# A nanobody against a DsrE/DsrF-like protein

The target is a DsrE/DsrF-like family protein from Picrophilus torridus: MDRLLIIIVSGDKERAMLGMNFAMHTTIDTKLVLFGPSENLVTEDDDARNMASKLIENGIITTACINYVKDKPAESKLREMRIVLEPVGKIISDYIKDGYVPVTF

The starting binder is a nanobody (VHH): EVQLVESGGGLVQPGGSLRLSCAASDYTLSDAYVGWYRQAPGKGREFVAAINADGDTYYADSVKGRFTISRDNSKNTVYLQMNSLRAEDTAVYYCAAVNLRRGGKAYWGQGTQVTVSS

In silico complex, binder last:
Amino acid sequence: MDRLLIIIVSGDKERAMLGMNFAMHTTIDTKLVLFGPSENLVTEDDDARNMASKLIENGIITTACINYVKDKPAESKLREMRIVLEPVGKIISDYIKDGYVPVTF
Amino acid sequence: EVQLVESGGGLVQPGGSLRLSCAASDYTLSDAYVGWYRQAPGKGREFVAAINADGDTYYADSVKGRFTISRDNSKNTVYLQMNSLRAEDTAVYYCAAVNLRRGGKAYWGQGTQVTVSS
Repeated sequence: MDRLLIIIVSGDKERAMLGMNFAMHTTIDTKLVLFGPSENLVTEDDDARNMASKLIENGIITTACINYVKDKPAESKLREMRIVLEPVGKIISDYIKDGYVPVTF
Repeated sequence: EVQLVESGGGLVQPGGSLRLSCAASDYTLSDAYVGWYRQAPGKGREFVAAINADGDTYYADSVKGRFTISRDNSKNTVYLQMNSLRAEDTAVYYCAAVNLRRGGKAYWGQGTQVTVSS
């Protein structure tokens, strides 16, 4: 099992930051998808935004769910952060087909 | 090696039109999310438009009704038709592609300059 997909739903800063910090320091090939309240958190909280920005630079975050943020302020902010917004069912399915094992934080 | 190459930029009068192209080598754009971004001097990189593998399109509010994104799979190319150009559209335009079936890595072009000046 060489590939991990971390899914962060929670808008609770402590829980979301634990998941992002795990992704930053793991030695396993890891991707992270934002789905739900965590999408708002990374656009609204400076610490979460800074961590997410580092994960984006490292190629760990590339995607988040469009359906949760569509037509809300977070949509444009996430696109400015260079995050691809697609339906999360498609995102997760495509990662699983590419060999990623999902884990939720 | 994956390469994305933008072309079609140039100098145009306000109200004019340009068509930008993003052509890929060693990468299939029909399976990818392809986005256009722009960066004006002294500003951050701004989202412009995107097309996903299913053909759904997305536009920034500032370009809706004026810009159209499209894909020609036979040429492995994505286009950005820019109509009714304004001075504020002046920027370097970049294309980017992401295919989640290839690990989700984003690939970027080098950019093409668009200048709208009277």

Residues are numbered sequentially along each chain, not by an antibody scheme. The nanobody's CDR3 lies against target T62, T63 and the helical residues I91, D94 and Y95. CDR1 and CDR2 reach target V84 and E86, while the framework meets R79 and R82.

Every structure here, and every gain, loss or tie, is computed rather than measured. Each design is compared with the reference, the best design so far, and mutations always refer to the binder.

## Contacts from CDR2 and CDR3

A quick check on N52D, in CDR2: gain, loss or wash?

Result: a predicted loss. N52 hydrogen-bonds to target E86, whereas the variant has no reliable pose. Trading a hydrogen-bond donor for an acid beside another acid may be costly in this arrangement.

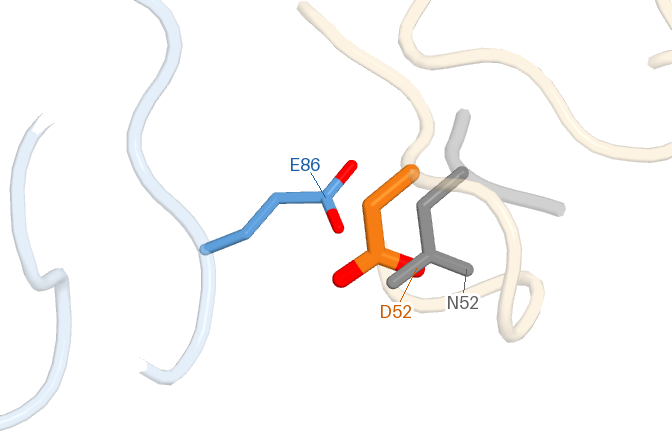
N52D beside target E86, with the old side chain gray, the new one orange and target residues blue. Each close-up shows one of several predicted models, with close polar atoms joined by dashes; some don't hold up in repeat predictions, and the text doesn't count them.

What does Y58R/G104V do to affinity?

Result: predicted affinity decreases, and the model cannot place the binder with confidence. In the reference, Y58 of CDR2 rests on target I66 and R79, and the backbone of G104 in CDR3 bonds to target T62. Either mutation could be responsible.

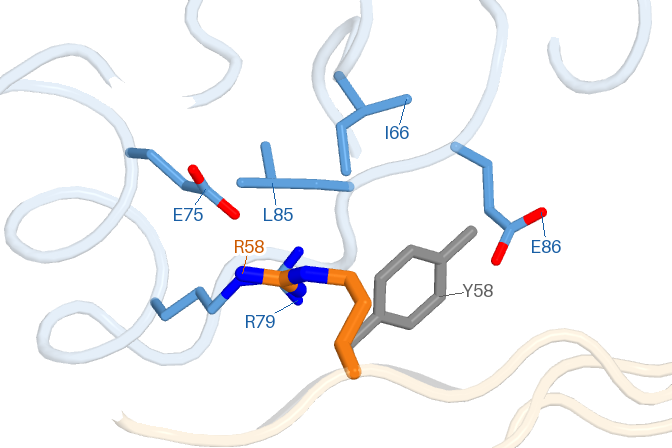
Y58R, laid onto the reference pose, near target I66, E75 and R79.

## The CDR3 loop

How would L100I change the interaction?

Result: it is predicted to change little. Isoleucine, like leucine, sits against target T63, I91, D94 and Y95, so this partly hydrophobic patch seems to accept either shape.

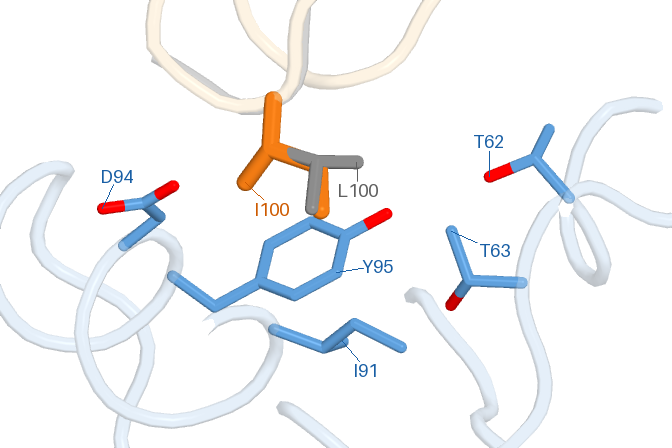
L100I among target T63, I91, D94 and Y95.

Is binding preserved, improved or reduced by L100K?

Result: reduced, in the prediction, with no dependable pose. Lysine might pair with target D94, but a charge probably suits the neighbouring I91 and Y95 less well than leucine does.

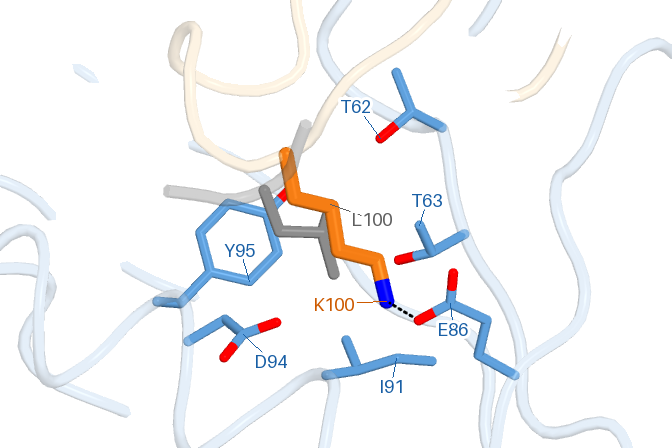
L100K near target T63, I91, D94 and Y95.

Does G103M help or hurt?

Result: it hurts predicted binding and leaves the pose uncertain. The G103 backbone bonds to target K31 and D98, and a side chain may crowd that close approach.

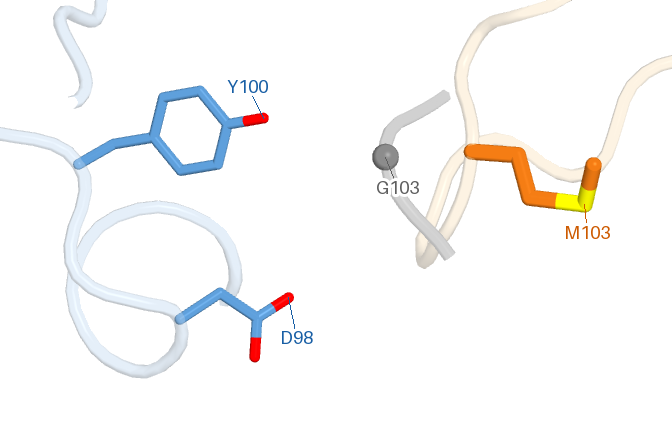
G103M near the target's D98 and Y100.

Is L100P a gain, a loss or a wash?

Result: a large predicted gain, and L100P enters the reference. The pose shifts. Proline keeps target T63 and I91, gives up D94, reaches V84, and meets Y95 through a backbone hydrogen bond instead of packing.

Binder R101 now leans on target I91 and leaves the like-charged K97, while the backbones of G103 and G104 bond to target Y95 and G59. Binder V98 loses its packing on target V84. Proline restricts the backbone, so it plausibly holds the loop in a better-fitting shape.

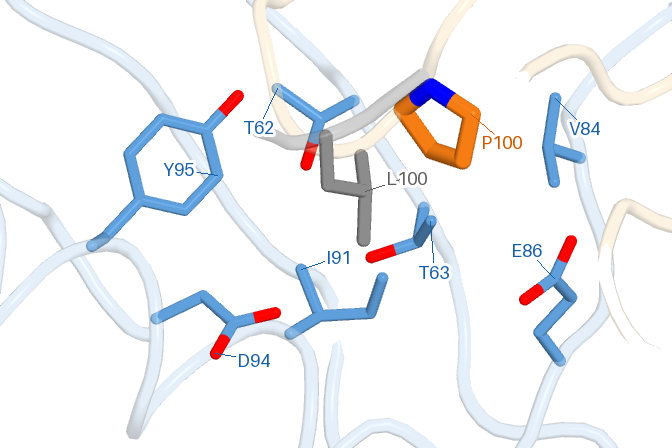
L100P among target T63, V84, I91 and Y95.

What is the effect of G103D on affinity?

Result: computed affinity falls. The backbone bond at 103 moves from target Y95 to K31. Binder G104 loses target G59, K105 loses N58, and V98 replaces P100 on V84. As with methionine, a side chain here appears to disturb the loop.

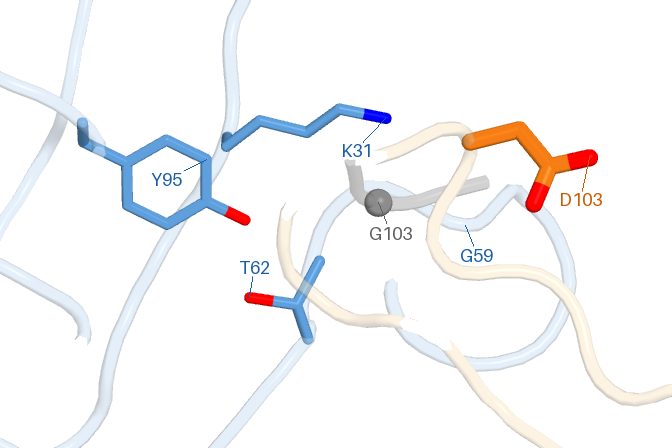
G103D near target K31, G59, T62 and Y95.

How would P100S alter the interaction?

Result: it is expected to weaken it greatly, and no convincing pose emerges. Serine offers neither proline's rigidity nor much nonpolar surface for target T63, V84 and I91, and both may matter.

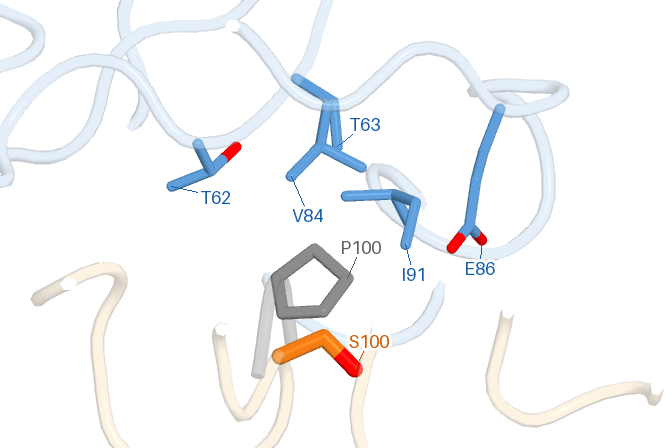
P100S, laid onto the reference pose, near target T63, V84 and I91.

## Around target E86 and along CDR3

Does N52K preserve, improve or reduce binding?

Result: predicted binding is sharply reduced, with no trustworthy pose. In this reference N52 simply packs on target E86. Lysine looks like a natural partner for that acid, but opposite charge is apparently not enough, perhaps because the long chain fits poorly.

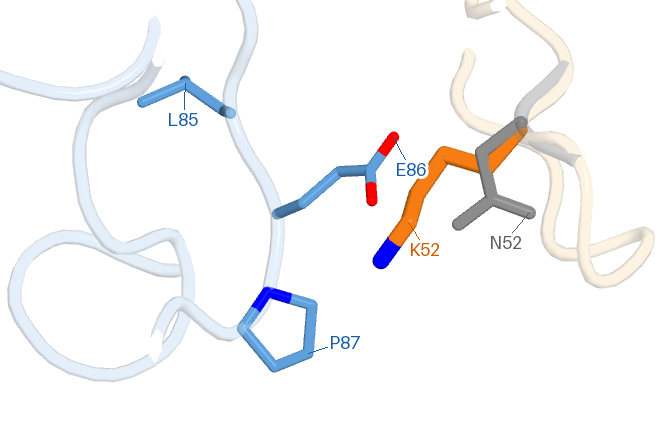
N52K, laid onto the reference pose, near target L85, E86 and P87.

Would R102G help or hurt?

Result: it hurts badly in the model, which finds no firm pose. R102 only grazes target K31 and Y95, so contacts do not explain the size of the loss. Another glycine ahead of G103 and G104 might leave the loop too floppy.

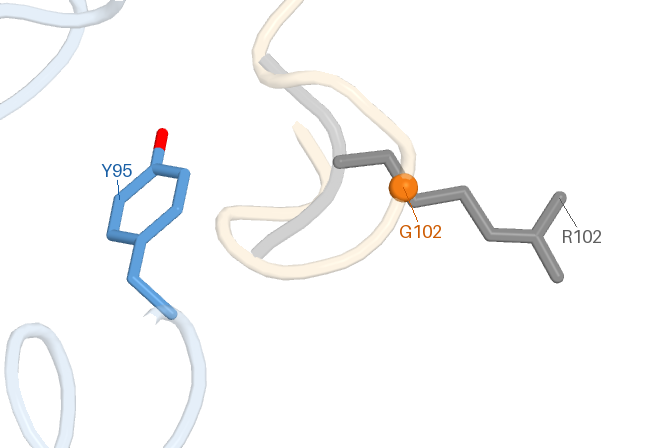
R102G beside target Y95.

Gain, loss or wash for R102K/A106M?

Result: a predicted gain, and both are carried forward. K102 brushes target K31 and Y95 as arginine does. M106 lightly touches target R82 and V84, where alanine has no steady contact. These faint contacts explain little, and neither mutation can be credited alone.

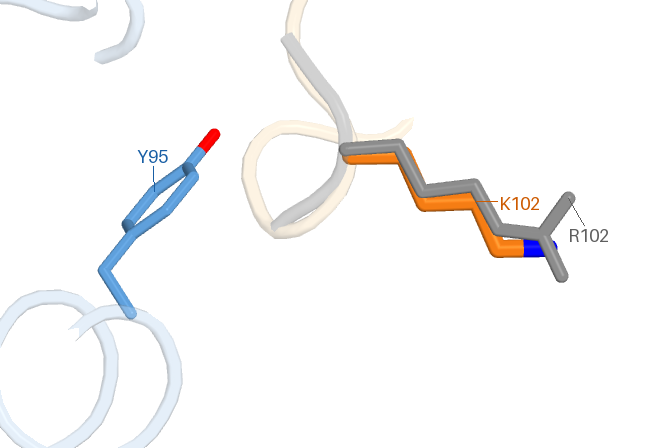
R102K beside target Y95.

How does affinity respond to Y33W, in CDR1?

Result: predicted affinity increases, and W33 joins the reference. Tryptophan stays on target V84 and E86 but gives up tyrosine's hydrogen bond to R79. Framework Y37 gains a bond to the backbone of target R79, while P100 comes off V84. The broader ring may cover this patch better.

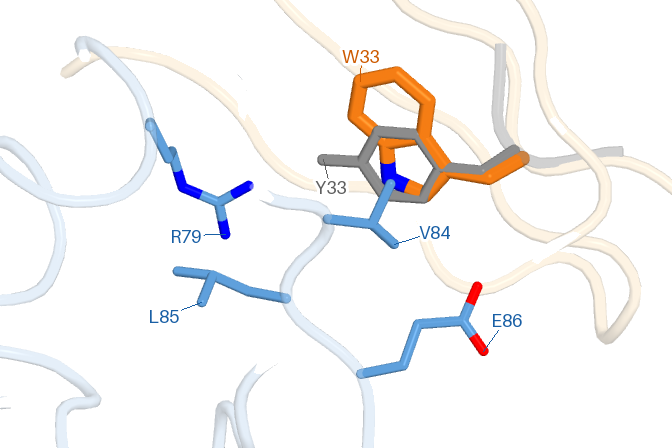
Y33W among target R79, V84, L85 and E86.

What would G104H do to the interaction?

Result: it would weaken it, by the computation. The backbone-to-backbone bond with target G59 gives way to a glancing contact. Glycine probably allows a closeness or backbone angle that histidine cannot.

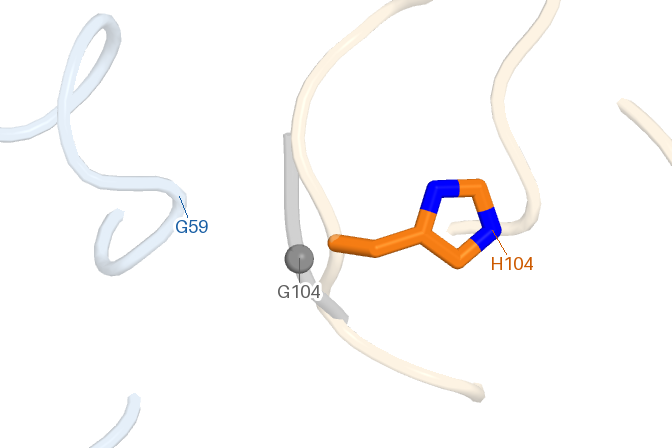
G104H beside target G59.

## CDR2 and nearby positions

Is binding preserved, improved or reduced after N52D/V98I?

Result: preserved, as modelled. D52 still packs on target E86 despite their like charges, and I98 in CDR3 skims target V84 much as valine does.

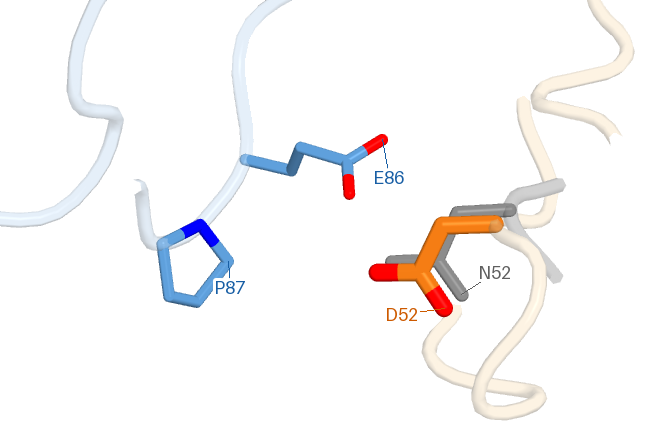
N52D near target E86 and P87.

Does W33V/N52H help or hurt?

Result: it hurts predicted binding severely. V33 keeps target V84 but no longer reaches E86, which H52 still contacts. Binder Y37 loses its bond to target R79, although Y58 gains packing on I66. Losing the large ring is a plausible cause, but histidine may share the blame.

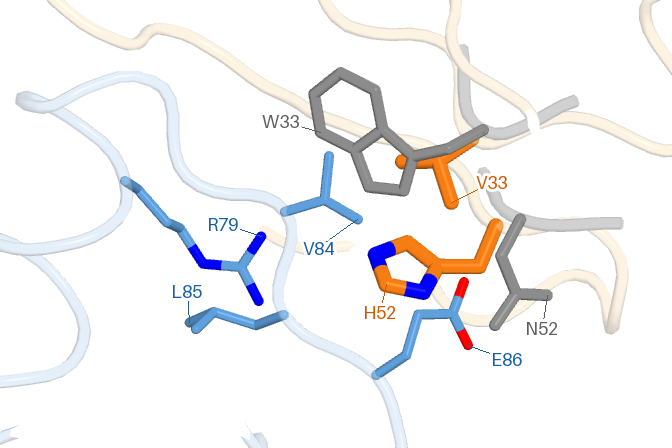
W33V/N52H among target R79, V84, L85 and E86.

And N52D alone, on this reference: gain, loss or wash?

Result: a predicted wash, with D52 again against target E86. The same mutation is a predicted loss in the starting design, where N52 hydrogen-bonds to E86. Here there is no such bond to lose, which may explain the difference.

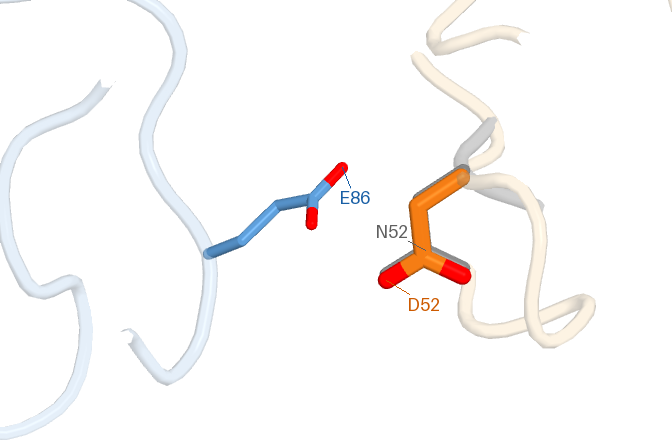
N52D beside target E86.

What effect does N52I have on affinity?

Result: computed affinity rises, and I52 is kept. It packs on target E86, and binder Y58 gains contact with target I66. Glutamate has a nonpolar stem, which a compact hydrophobic side chain may suit better than the polar or charged alternatives.

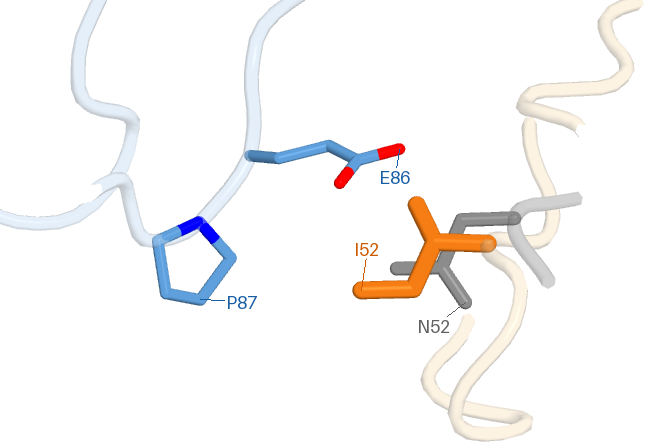
N52I near target E86 and P87.

How would D54Y, in CDR2, change the interaction?

Result: it is predicted to make little difference, so D54 stays. Tyrosine lies against target K90, whereas aspartate has no steady contact, and binder R101 is no longer close to that like-charged lysine. An added contact need not bring a benefit.

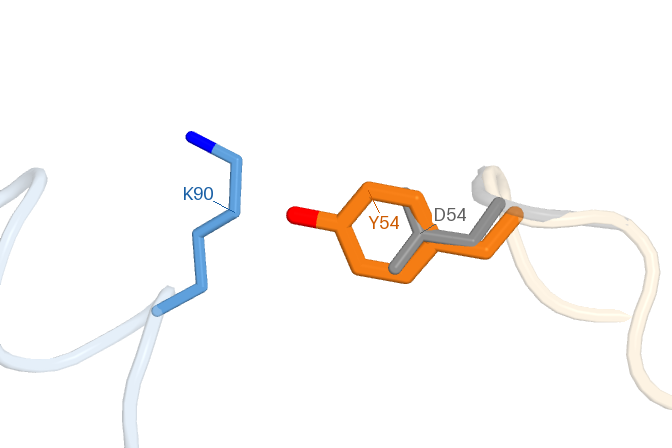
D54Y beside target K90.

## What the target wants

The best design carries Y33W/N52I/L100P/R102K/A106M and is predicted, with a confident interface, to bind far better than the start.

Its sequence is: EVQLVESGGGLVQPGGSLRLSCAASDYTLSDAWVGWYRQAPGKGREFVAAIIADGDTYYADSVKGRFTISRDNSKNTVYLQMNSLRAEDTAVYYCAAVNPRKGGKMYWGQGTQVTVSS

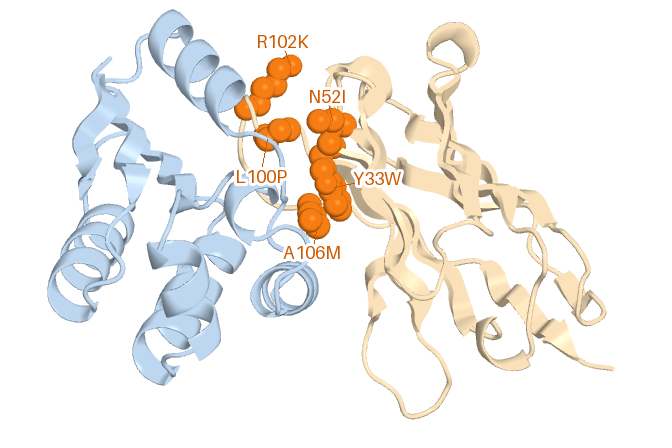
The final complex, with the target pale blue, the binder pale orange and the mutated side chains as orange spheres.

The predictions favor a well-shaped CDR3, with proline at 100 against target T63 and I91, and glycines at 103 and 104 whose backbones bond to target Y95 and G59. Binder R101 forms a salt bridge with target D94. At 102, arginine or lysine serves despite making little contact.

Over target V84 and E86, they favor a large aromatic at 33 and a compact hydrophobic residue at 52. Binder Y37 and F47 meet target R79, Y58 covers I66, and M106 and W108 rest on R82, though none of these is tested alone.

They disfavor lysine or serine at 100, glycine at 102, the side chains tried at 103 and 104, and lysine at 52, however inviting its charge looks beside target E86.